Substitutions in a minibinder against a DUF3617 domain-containing protein

The target is a DUF3617 domain-containing protein from Notoacmeibacter sp.

Target sequence: MRTALLLLAFCLSSPALAQMPEPSPLLAAIVPVEPEARACFARVYDAAHLKTHPHQTVTGMEFRLTWHVFEQEGNEPFGDYMFQMRVDRRGAKKQAHGTGPCMERDGKAFCGIECDGGGVFLKPREDGALLVSFDDMWGIRLSESCDGDEEDEDAAVPLKPGRDDRSFRLERLPDGQCPAYEDWDK

Starting minibinder sequence: KFSYEEKVDALIRFLRRFVSKLQKYKKKKGDGNSSPRNPPEFLEKFEELIETNDVNDPDFFDKTLEAMKPFFDDEDFKIFRKYFRKFYRMYLPR

Co-folded model of the target and the binder:
């Protein structure tokens, strides 16, 4: 006697295995939680500003925040906030680069360089600008190398908060000037 | 400074990103072997370690490495250990 098997979908819930933290509302206020949603911000400091801020070493900054979906074989895709940034400095011929995850830290939006690299805090402004501030304790460890070899100590560029080098106001770029996550370095 | 909850969140997110990056790396090299082996079980094991241990315990790093080692070939385990150590050190008291 075969009874029609009503394999009800019990155990559809796997609550112990779905411990994914919820996306930060602070980061979602800058970039919505939608696949490959992104926002780009930039600033170039002019000569007049730099003349009145002689201890400022940062002469330009580009910053992108993306909700990026990491594809995985055997698991559900994983979405996370990722940042990418470039920094121009006085007397340097090459930009310094950084990338890493963003998260909520102590009630604030934070983006960090993985592997002990410090990071930046983000504060959106009402006019759409972004305030980017170095971590007071660690600053941020960037690199002049774009190939992802994070062990190249000769390419390392540590930036720390200092006189005139603590916080940077960036203007939001038009969406057409914000490249996709995979095309940042292009 | 990170709260305990922030440390746990960061560790989970790191591991998920690492799996994706390692799989992409292995595909680029033409290696057909899954790494880590059994990705769902790998992630489940890590979540179990977090649930049953204090991530601030001095032994947590080594305990995690021993528990996760069976999911990798030796070469891939060296990659995992290298990046996990660097990442985990960010959350240690100095």
């Amino acid at each position: 006697m075969r009874t029609a098997l009503l394999l009800l979908a019990f155990c559809l819930s796997s609550p112990a295995l779905a411990q994914m933290p919820e996306p930060s509302p602070l980061l979602a206020a800058i970039v919505p939680v939608e696949p490959e949603a992104r926002a780009c911000f930039a600033r170039v400091y002019d000569a007049a500003h730099l003349k009145t801020h002689p201890h400022q070493t940062v002469t330009g900054m580009e910053f992108r925040l993306t909700w990026h979906v990491f594809e995985q074989e055997g698991n559900e895709p994983f979405g996370d906030y990722m940042f990418q940034m470039r920094v121009d400095r006085r007397g340097a011929k090459k930009q310094a680069h950084g990338t890493g995850p963003c998260m909520e830290r102590d009630g604030k939006a934070f983006c960090g360089i993985e592997c002990d690299g410090g990071g930046v805090f983000l504060k959106p402004r009402e006019d759409g600008a972004l305030l980017v501030s170095f971590d007071d304790m660690w600053g941020i460890r960037l690199s002049e190398s774009c190939d992802g070899d994070e062990e190249d100590e000769d390419a390392a560029v540590p930036l720390k908060p200092g006189r005139d080098d603590r916080s940077f106001r960036l203007e939001r770029l038009p969406d057409g000037q914000c490249p996709a996550y995979e095309d940042w370095d292009k | 400074k990170f709260s305990y909850e922030e440390k746990v969140d960061a560790l989970i997110r790191f591991l998920r990103r690492f799996v994706s990056k390692l799989q992409k790396y292995k595909k680029k090299k033409g290696d057909g072997n899954s790494s880590p082996r059994n990705p769902p079980e790998f992630l489940e094991k890590f979540e179990e370690l977090i649930e049953t241990n204090d991530v601030n315990d001095p032994d947590f790093f080594d305990k995690t490495l021993e528990a996760m080692k069976p999911f990798f070939d030796d070469e891939d385990f060296k990659i995992f250990r290298k990046y996990f150590r660097k990442f985990y050190r960010m959350y240690l008291p100095r």

All structures and binding outcomes here are computed predictions, and none comes from an experiment.

1. How does R16Q+R94I compare with the starting binder, the first parent sequence? Arg16, in the binder's first helix, lies against target Met20 and Phe78 and hydrogen bonds with Gln72 and Glu76, while Arg94 has no lasting contact. Result: the modelled interface deteriorates, so the parent sequence stays. Gln16 keeps only Phe78, and binder Arg13 loses its hydrogen bond to target Pro21. A shorter, polar side chain probably covers this hydrophobic patch less well.

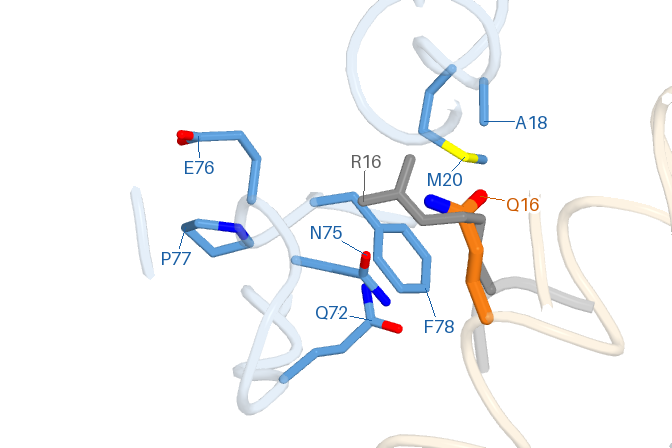
R16Q near target Met20, Gln72 and Phe78, with the old side chain gray, the new one orange and target residues blue. Throughout, dashed lines are the polar contacts of just the one model drawn; the discussion ignores those that don't recur across predictions.

2. What does E51S+F87V do? Binder Glu51 has no steady partner on the target, and Phe87, in the fourth helix, rests on target Glu114. Result: the ranking is essentially unchanged, and neither substitution is kept. Ser51 also stays clear of the target and Val87 still reaches Glu114, suggesting that this contact does not need an aromatic ring.

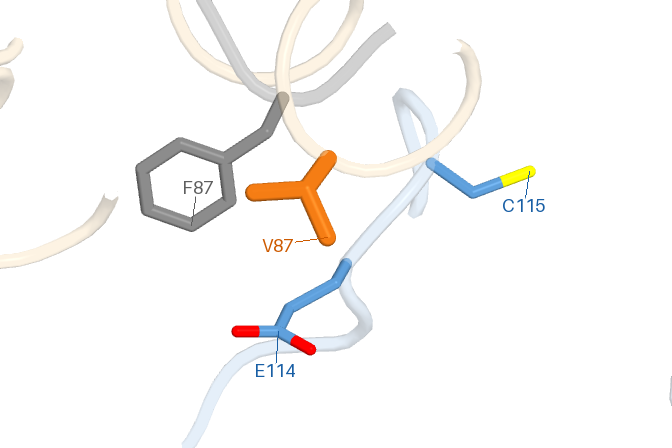
F87V beside target Glu114 and Cys115.

3. What follows from R13W+K86N? Binder Arg13 touches target Pro21 and Phe78, hydrogen bonds to the Pro21 backbone and forms a salt bridge with Asp80. Binder Lys86 touches target Cys115 and pairs with Glu151. Result: the design ranks worse and is dropped. Trp13 sits on target Met20 and Phe78, Asn86 retains Cys115, both salt bridges vanish and the binder shifts. Tryptophan's bulk or the combined loss of charge could be responsible.

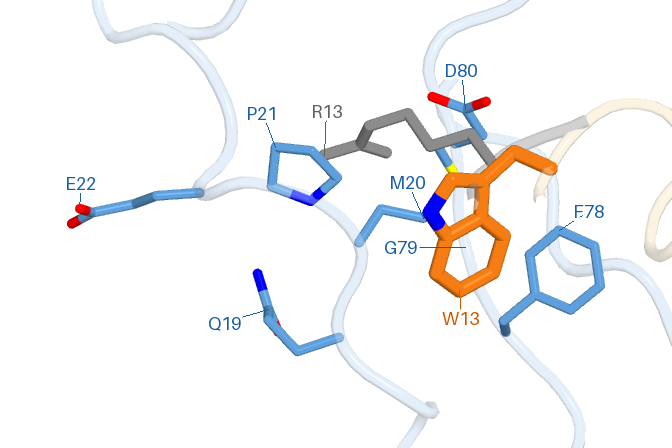
R13W among target Met20, Pro21, Phe78 and Asp80.

4. How does R13N+F87H fare? It replaces the same binder arginine, the partner of target Asp80, along with the phenylalanine on target Glu114. Result: the modelled interface holds about level, and the parent sequence stands. Asn13 touches only target Phe78, and His87 just grazes Glu114. The Asp80 salt bridge therefore looks dispensable here, and its loss alone is unlikely to explain trial 3.

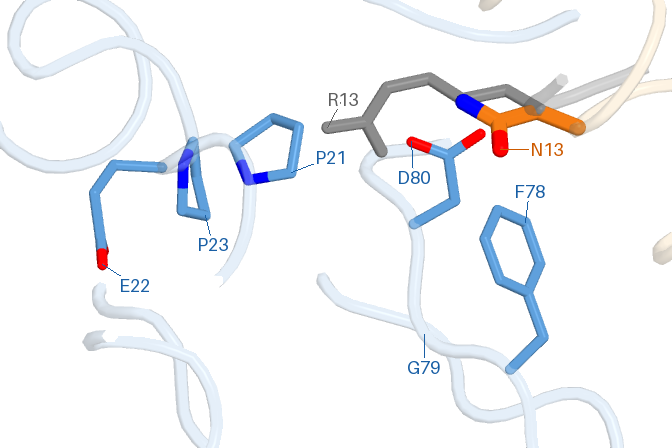
R13N near target Pro21, Phe78 and Asp80.

5. What happens with D9N+R16M? Binder Asp9 leans on target Pro21, and Arg16 combines its hydrogen bonds with packing against target Met20 and Phe78. Result: the design ranks about the same and is not adopted. Asn9 keeps Pro21, while Met16 gives up the hydrogen bonds but holds both hydrophobic partners. Set beside the glutamine of trial 1, this suggests that nonpolar coverage matters more than charge at position 16.

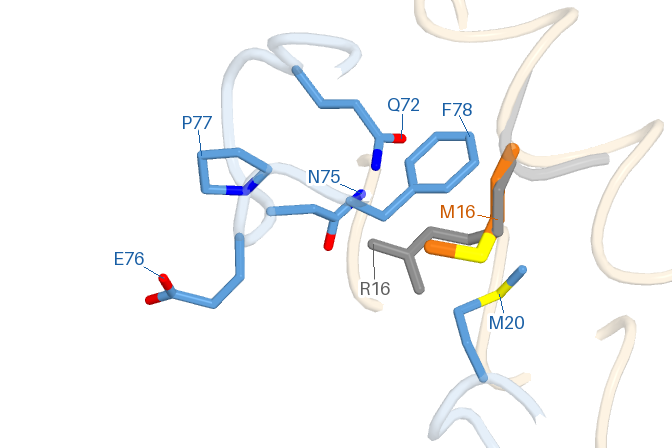
R16M next to target Met20 and Phe78.

6. What is the effect of R17P+R94S? From the first helix, binder Arg17 stretches over target Phe70, Phe78, Met82 and Pro101 and forms salt bridges with Asp80 and Glu114. Binder Arg94 has no regular partner. Result: the design ranks far worse and is discarded. No reliable bound arrangement is predicted. Proline is the likelier cause, since it removes a well-connected side chain and lacks the backbone NH that a helix needs.

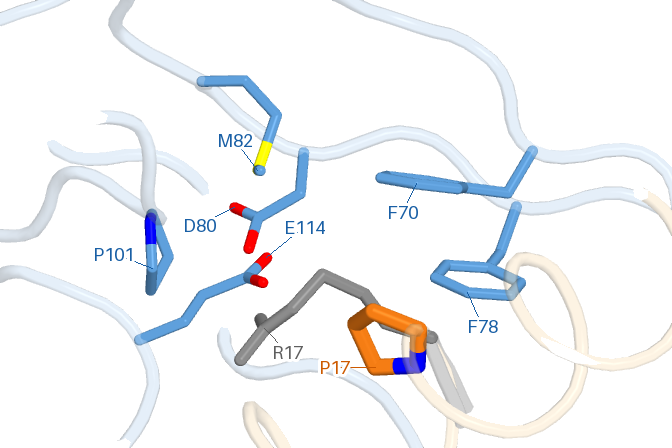
R17P facing target Phe70, Phe78, Asp80 and Glu114.

7. Where does I12V+E47N lead? Binder Ile12 contacts target Met20, and Glu47, in the second helix, contacts target Leu17. Result: there is no appreciable change in rank, so the parent sequence remains. Val12 loses steady contact, and Asn47 only brushes target Ala16 and Gln19. The original contacts may be peripheral, or new ones may compensate, such as binder Lys86 on target Glu150.

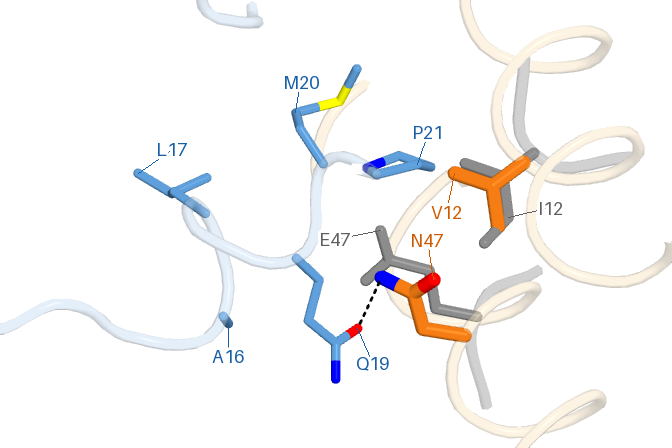
E47N and I12V near target Leu17, Gln19 and Met20.

8. What comes of S20N+M90F? Binder Ser20 sits against target Phe70 and Gln72 and hydrogen bonds to the Glu71 backbone. Met90, in the fourth helix, only skims target Ile113 and Asp116. Result: the modelled interface improves, and this design becomes the parent sequence. Asn20 keeps Phe70 and the hydrogen bond, Phe90 settles on target Phe110 and Gly118, and binder Glu6 gains a hydrogen bond to the target Gly107 backbone. A flat ring plausibly fills the space over the glycine better than methionine does, though neither substitution is tested alone.

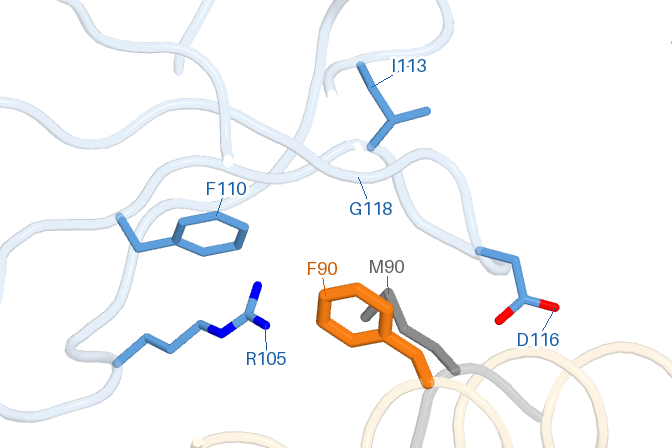
M90F beside target Phe110, Asp116 and Gly118.

9. How does the binder respond to E6P+D9E+P40G+K86R? Its Glu6 touches target Glu104 and Arg105 and hydrogen bonds to the backbone of Asp106 and Gly107. Binder Asp9, Pro40 and Lys86 touch target Pro21, Gly74 and Cys115, respectively. Result: the modelled interface deteriorates sharply, and the substitutions are dropped. Pro6 loses the target, Gly40 makes only glancing contact and the binder moves, although Glu9 keeps Pro21 and Arg86 pairs with target Asp116. Losing the Glu6 hydrogen bonds is one plausible cause among these simultaneous changes.

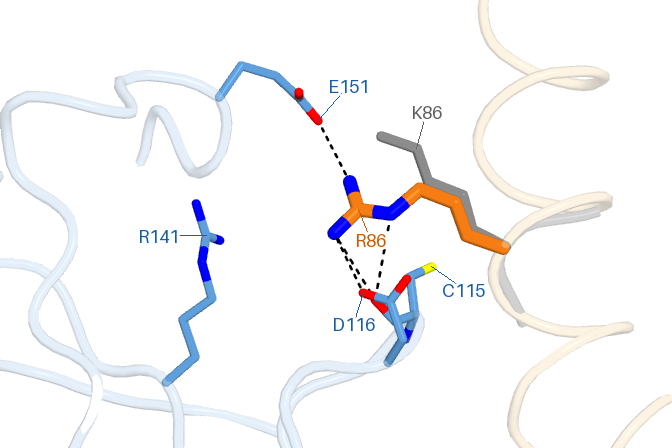
K86R near target Cys115 and Asp116.

10. What does K1G+R16F bring? Binder Lys1 makes a backbone hydrogen bond with target Asp106. Arg16 still lies on target Met20 and Phe78, with hydrogen bonds to Gln72 and Glu76. Result: this design ranks better and takes over as the parent sequence. Gly1 hardly touches the target, but Phe16 spreads across target Ala18, Gln19, Met20 and Phe78 and keeps its backbone bond to Gln72. Broader nonpolar coverage is the likely benefit, consistent with trials 1 and 5, although K1G may contribute.

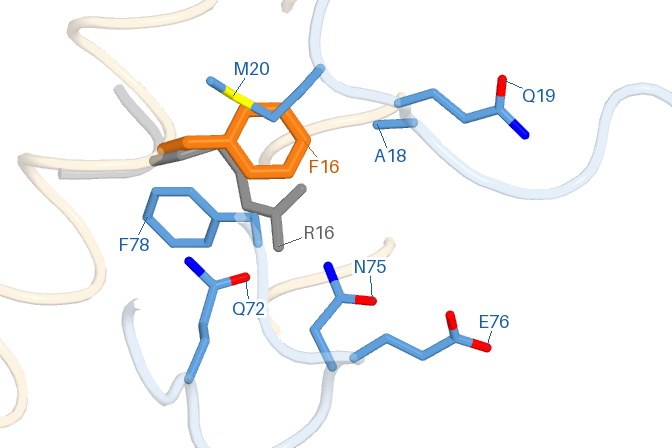
R16F among target Ala18, Gln19, Met20 and Phe78.

11. What happens under F2M+F14W+R17K+Q23M? Binder Phe2 rests on target Arg105, Phe14 on Cys115, and Arg17 on Pro101 while bridging Asp80 and Glu114. Binder Gln23 touches target Gln72 and Glu73, hydrogen bonding to the latter's backbone. Result: the design ranks much worse and is set aside. The prediction finds no dependable placement for the binder. Lysine may not bridge the acids as arginine does, and methionine cannot replace the glutamine's hydrogen bond, but the blame cannot be apportioned.

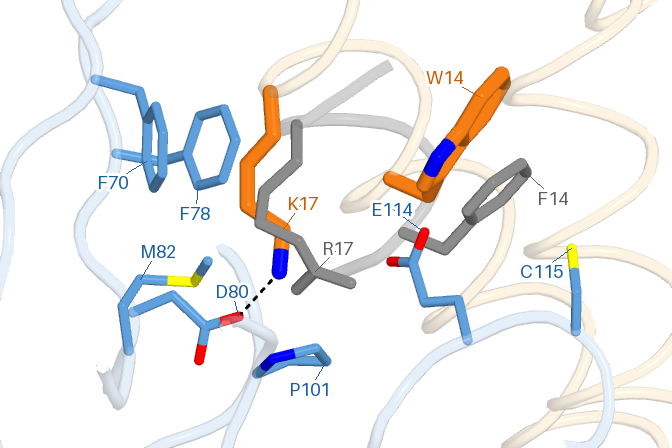
R17K and F14W near target Asp80, Glu114 and Cys115.

12. What does P40R+F42W do to the second helix's contacts? Binder Pro40 lies against target Gly74 and Asn75, whereas Phe42 has no sustained contact. Result: the ranking barely moves, and the parent sequence is retained. Neither new side chain engages the target steadily. Binder Pro39 now touches target Gly74, which may make up for the lost proline.

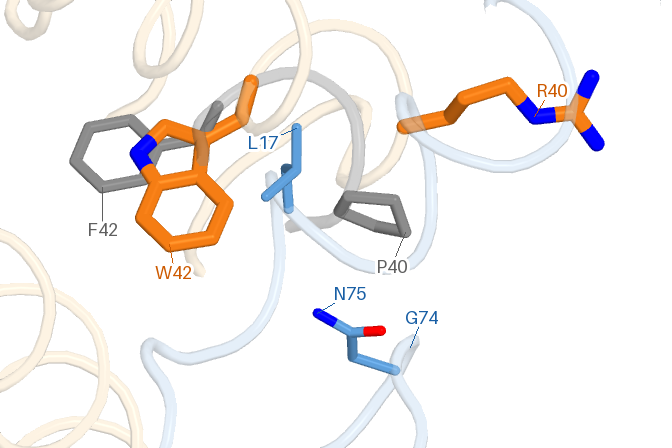
P40R and F42W with target Leu17, Gly74 and Asn75.

13. How does Q23N+K86I compare? Binder Gln23 holds the target loop at Gln72 and Glu73, and binder Lys86 touches target Cys115 and Asp116 while pairing with Glu150. Result: it ranks far worse and is not carried forward. No convincing complex emerges. Asparagine may be too short to reach the Glu73 backbone, and isoleucine offers no charge to an acidic patch, so either could be at fault.

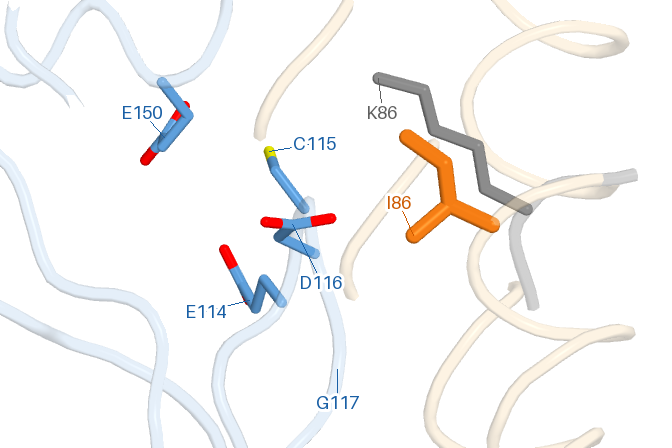
K86I near target Cys115, Asp116 and Glu150.

14. What is the outcome of D9I+F16Y? Binder Asp9 touches target Pro21, and Phe16 covers target Ala18, Gln19, Met20 and Phe78. Result: the modelled interface deteriorates, leaving the parent sequence in place. Ile9 still meets Pro21, but Tyr16 loses Ala18 and Gln19. The added hydroxyl may fit poorly in this largely nonpolar spot, though an effect of Ile9 cannot be excluded.

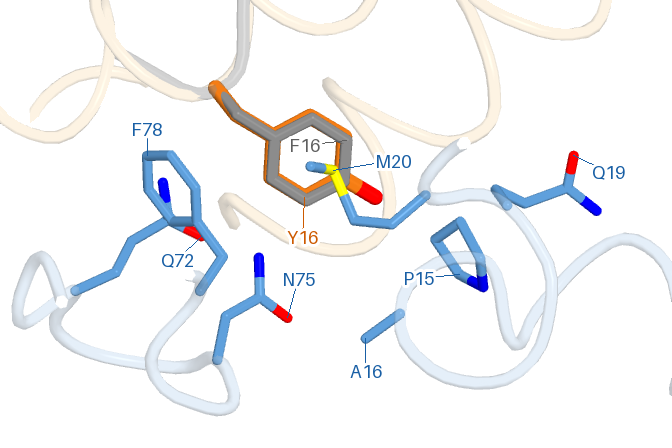
F16Y beside target Gln19, Met20 and Phe78.

15. What changes with F2E+E6R? Binder Phe2 lies on target Arg105. Binder Glu6 hydrogen bonds to the backbone of target Asp106 and Gly107, close to the like charges of Glu104 and Asp106. Result: the design ranks much worse and is dropped. Arg6 gains a salt bridge to Glu104 but loses those hydrogen bonds, while Glu2 keeps Arg105 and bonds to the Asp106 backbone, near that residue's negative charge. As trial 9 also suggests, glutamate's grip on the loop backbone may matter more than matching charges.

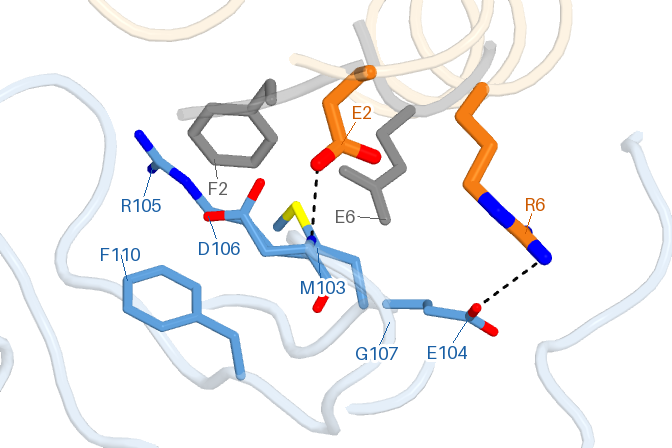
E6R and F2E along target Glu104, Arg105, Asp106 and Gly107.

16. How does V19M+Q23N+E47V+F90P perform? Binder Val19 touches target Gln72, Gln23 holds Gln72 and Glu73, and Glu47 touches Ala18. Binder Phe90 nestles among target Phe110, Asp116, Gly118 and Trp138. Result: the modelled interface deteriorates badly, and nothing is kept. Met19 retains Gln72 and Val47 meets target Gln19, but Asn23 loses contact and Pro90 reaches only Asp116. The missing aromatic packing and Glu73 hydrogen bond are likely costs, and proline may also distort the fourth helix.

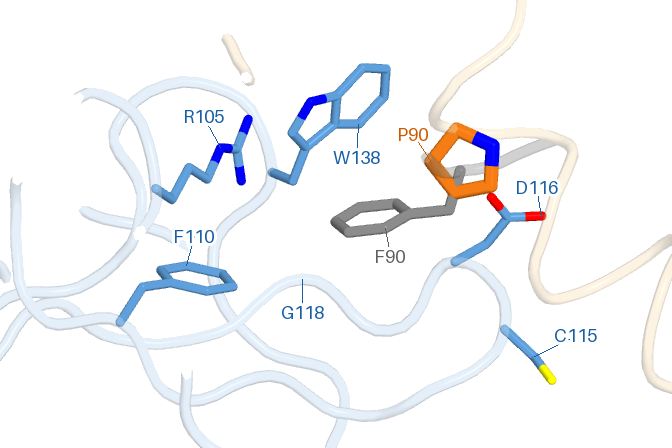
F90P facing target Phe110, Asp116, Gly118 and Trp138.

17. What results from N20V+P40R+E47V+K82R? Binder Asn20 touches target Phe70 and Phe78 and hydrogen bonds to the Glu71 backbone. Binder Pro40 meets target Gly74 and Asn75, Glu47 meets Ala18, and Lys82 pairs with Glu151. Result: the design ranks better and becomes the parent sequence. Val20 keeps both phenylalanines without the hydrogen bond, Arg40 bonds to Asn75, Val47 stays on Ala18, and Arg82 has no steady partner. Valines plausibly suit these nonpolar neighbors, but no single substitution can be credited.

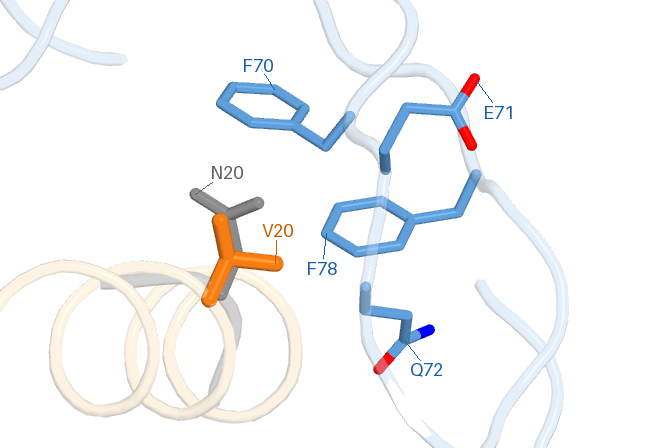
N20V beside target Phe70, Glu71 and Phe78.

The design from trial 17 is the best overall. It ranks far better than the start, has a confidently predicted interface, and carries K1G+R16F+S20V+P40R+E47V+K82R+M90F.

Final sequence: GFSYEEKVDALIRFLFRFVVKLQKYKKKKGDGNSSPRNPREFLEKFVELIETNDVNDPDFFDKTLEAMKPFFDDEDFKIFRRYFRKFYRFYLPR

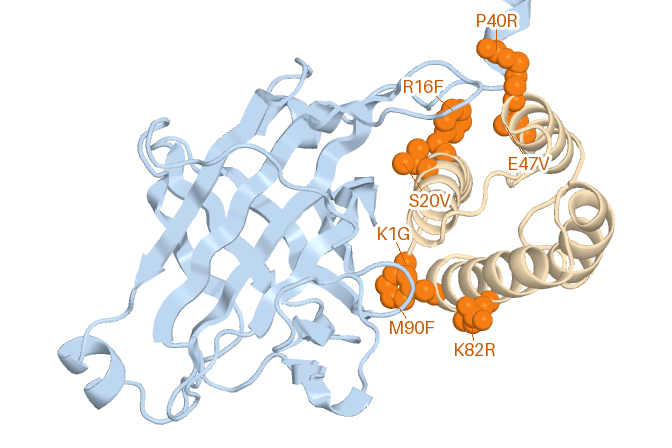
The final complex, with the target pale blue, the binder pale orange and side chains that differ from the start as orange spheres.

The predictions favor a binder whose first and fourth helices bring hydrophobic side chains to the target's nonpolar patches. That means phenylalanine at binder position 16 against target Met20 and Phe78, a compact residue such as valine at 20 against Phe70 and Phe78, and phenylalanine at 90 against Phe110, Gly118 and Trp138.

Around these, they favor keeping binder Arg17 between target Asp80 and Glu114, Glu6 on the backbone of Asp106 and Gly107, Gln23 on the Glu73 backbone, and probably Lys86 near Cys115 and Asp116. Binder positions 12, 13, 40, 47 and 87 appear more tolerant.

The modelled results argue against proline at binder positions 6, 17 or 90, glutamine or tyrosine at 16, tryptophan at 13, a shorter side chain at 23, and reversing the charge at 6 just to gain a salt bridge. Because every trial combines substitutions, each of these preferences remains an inference.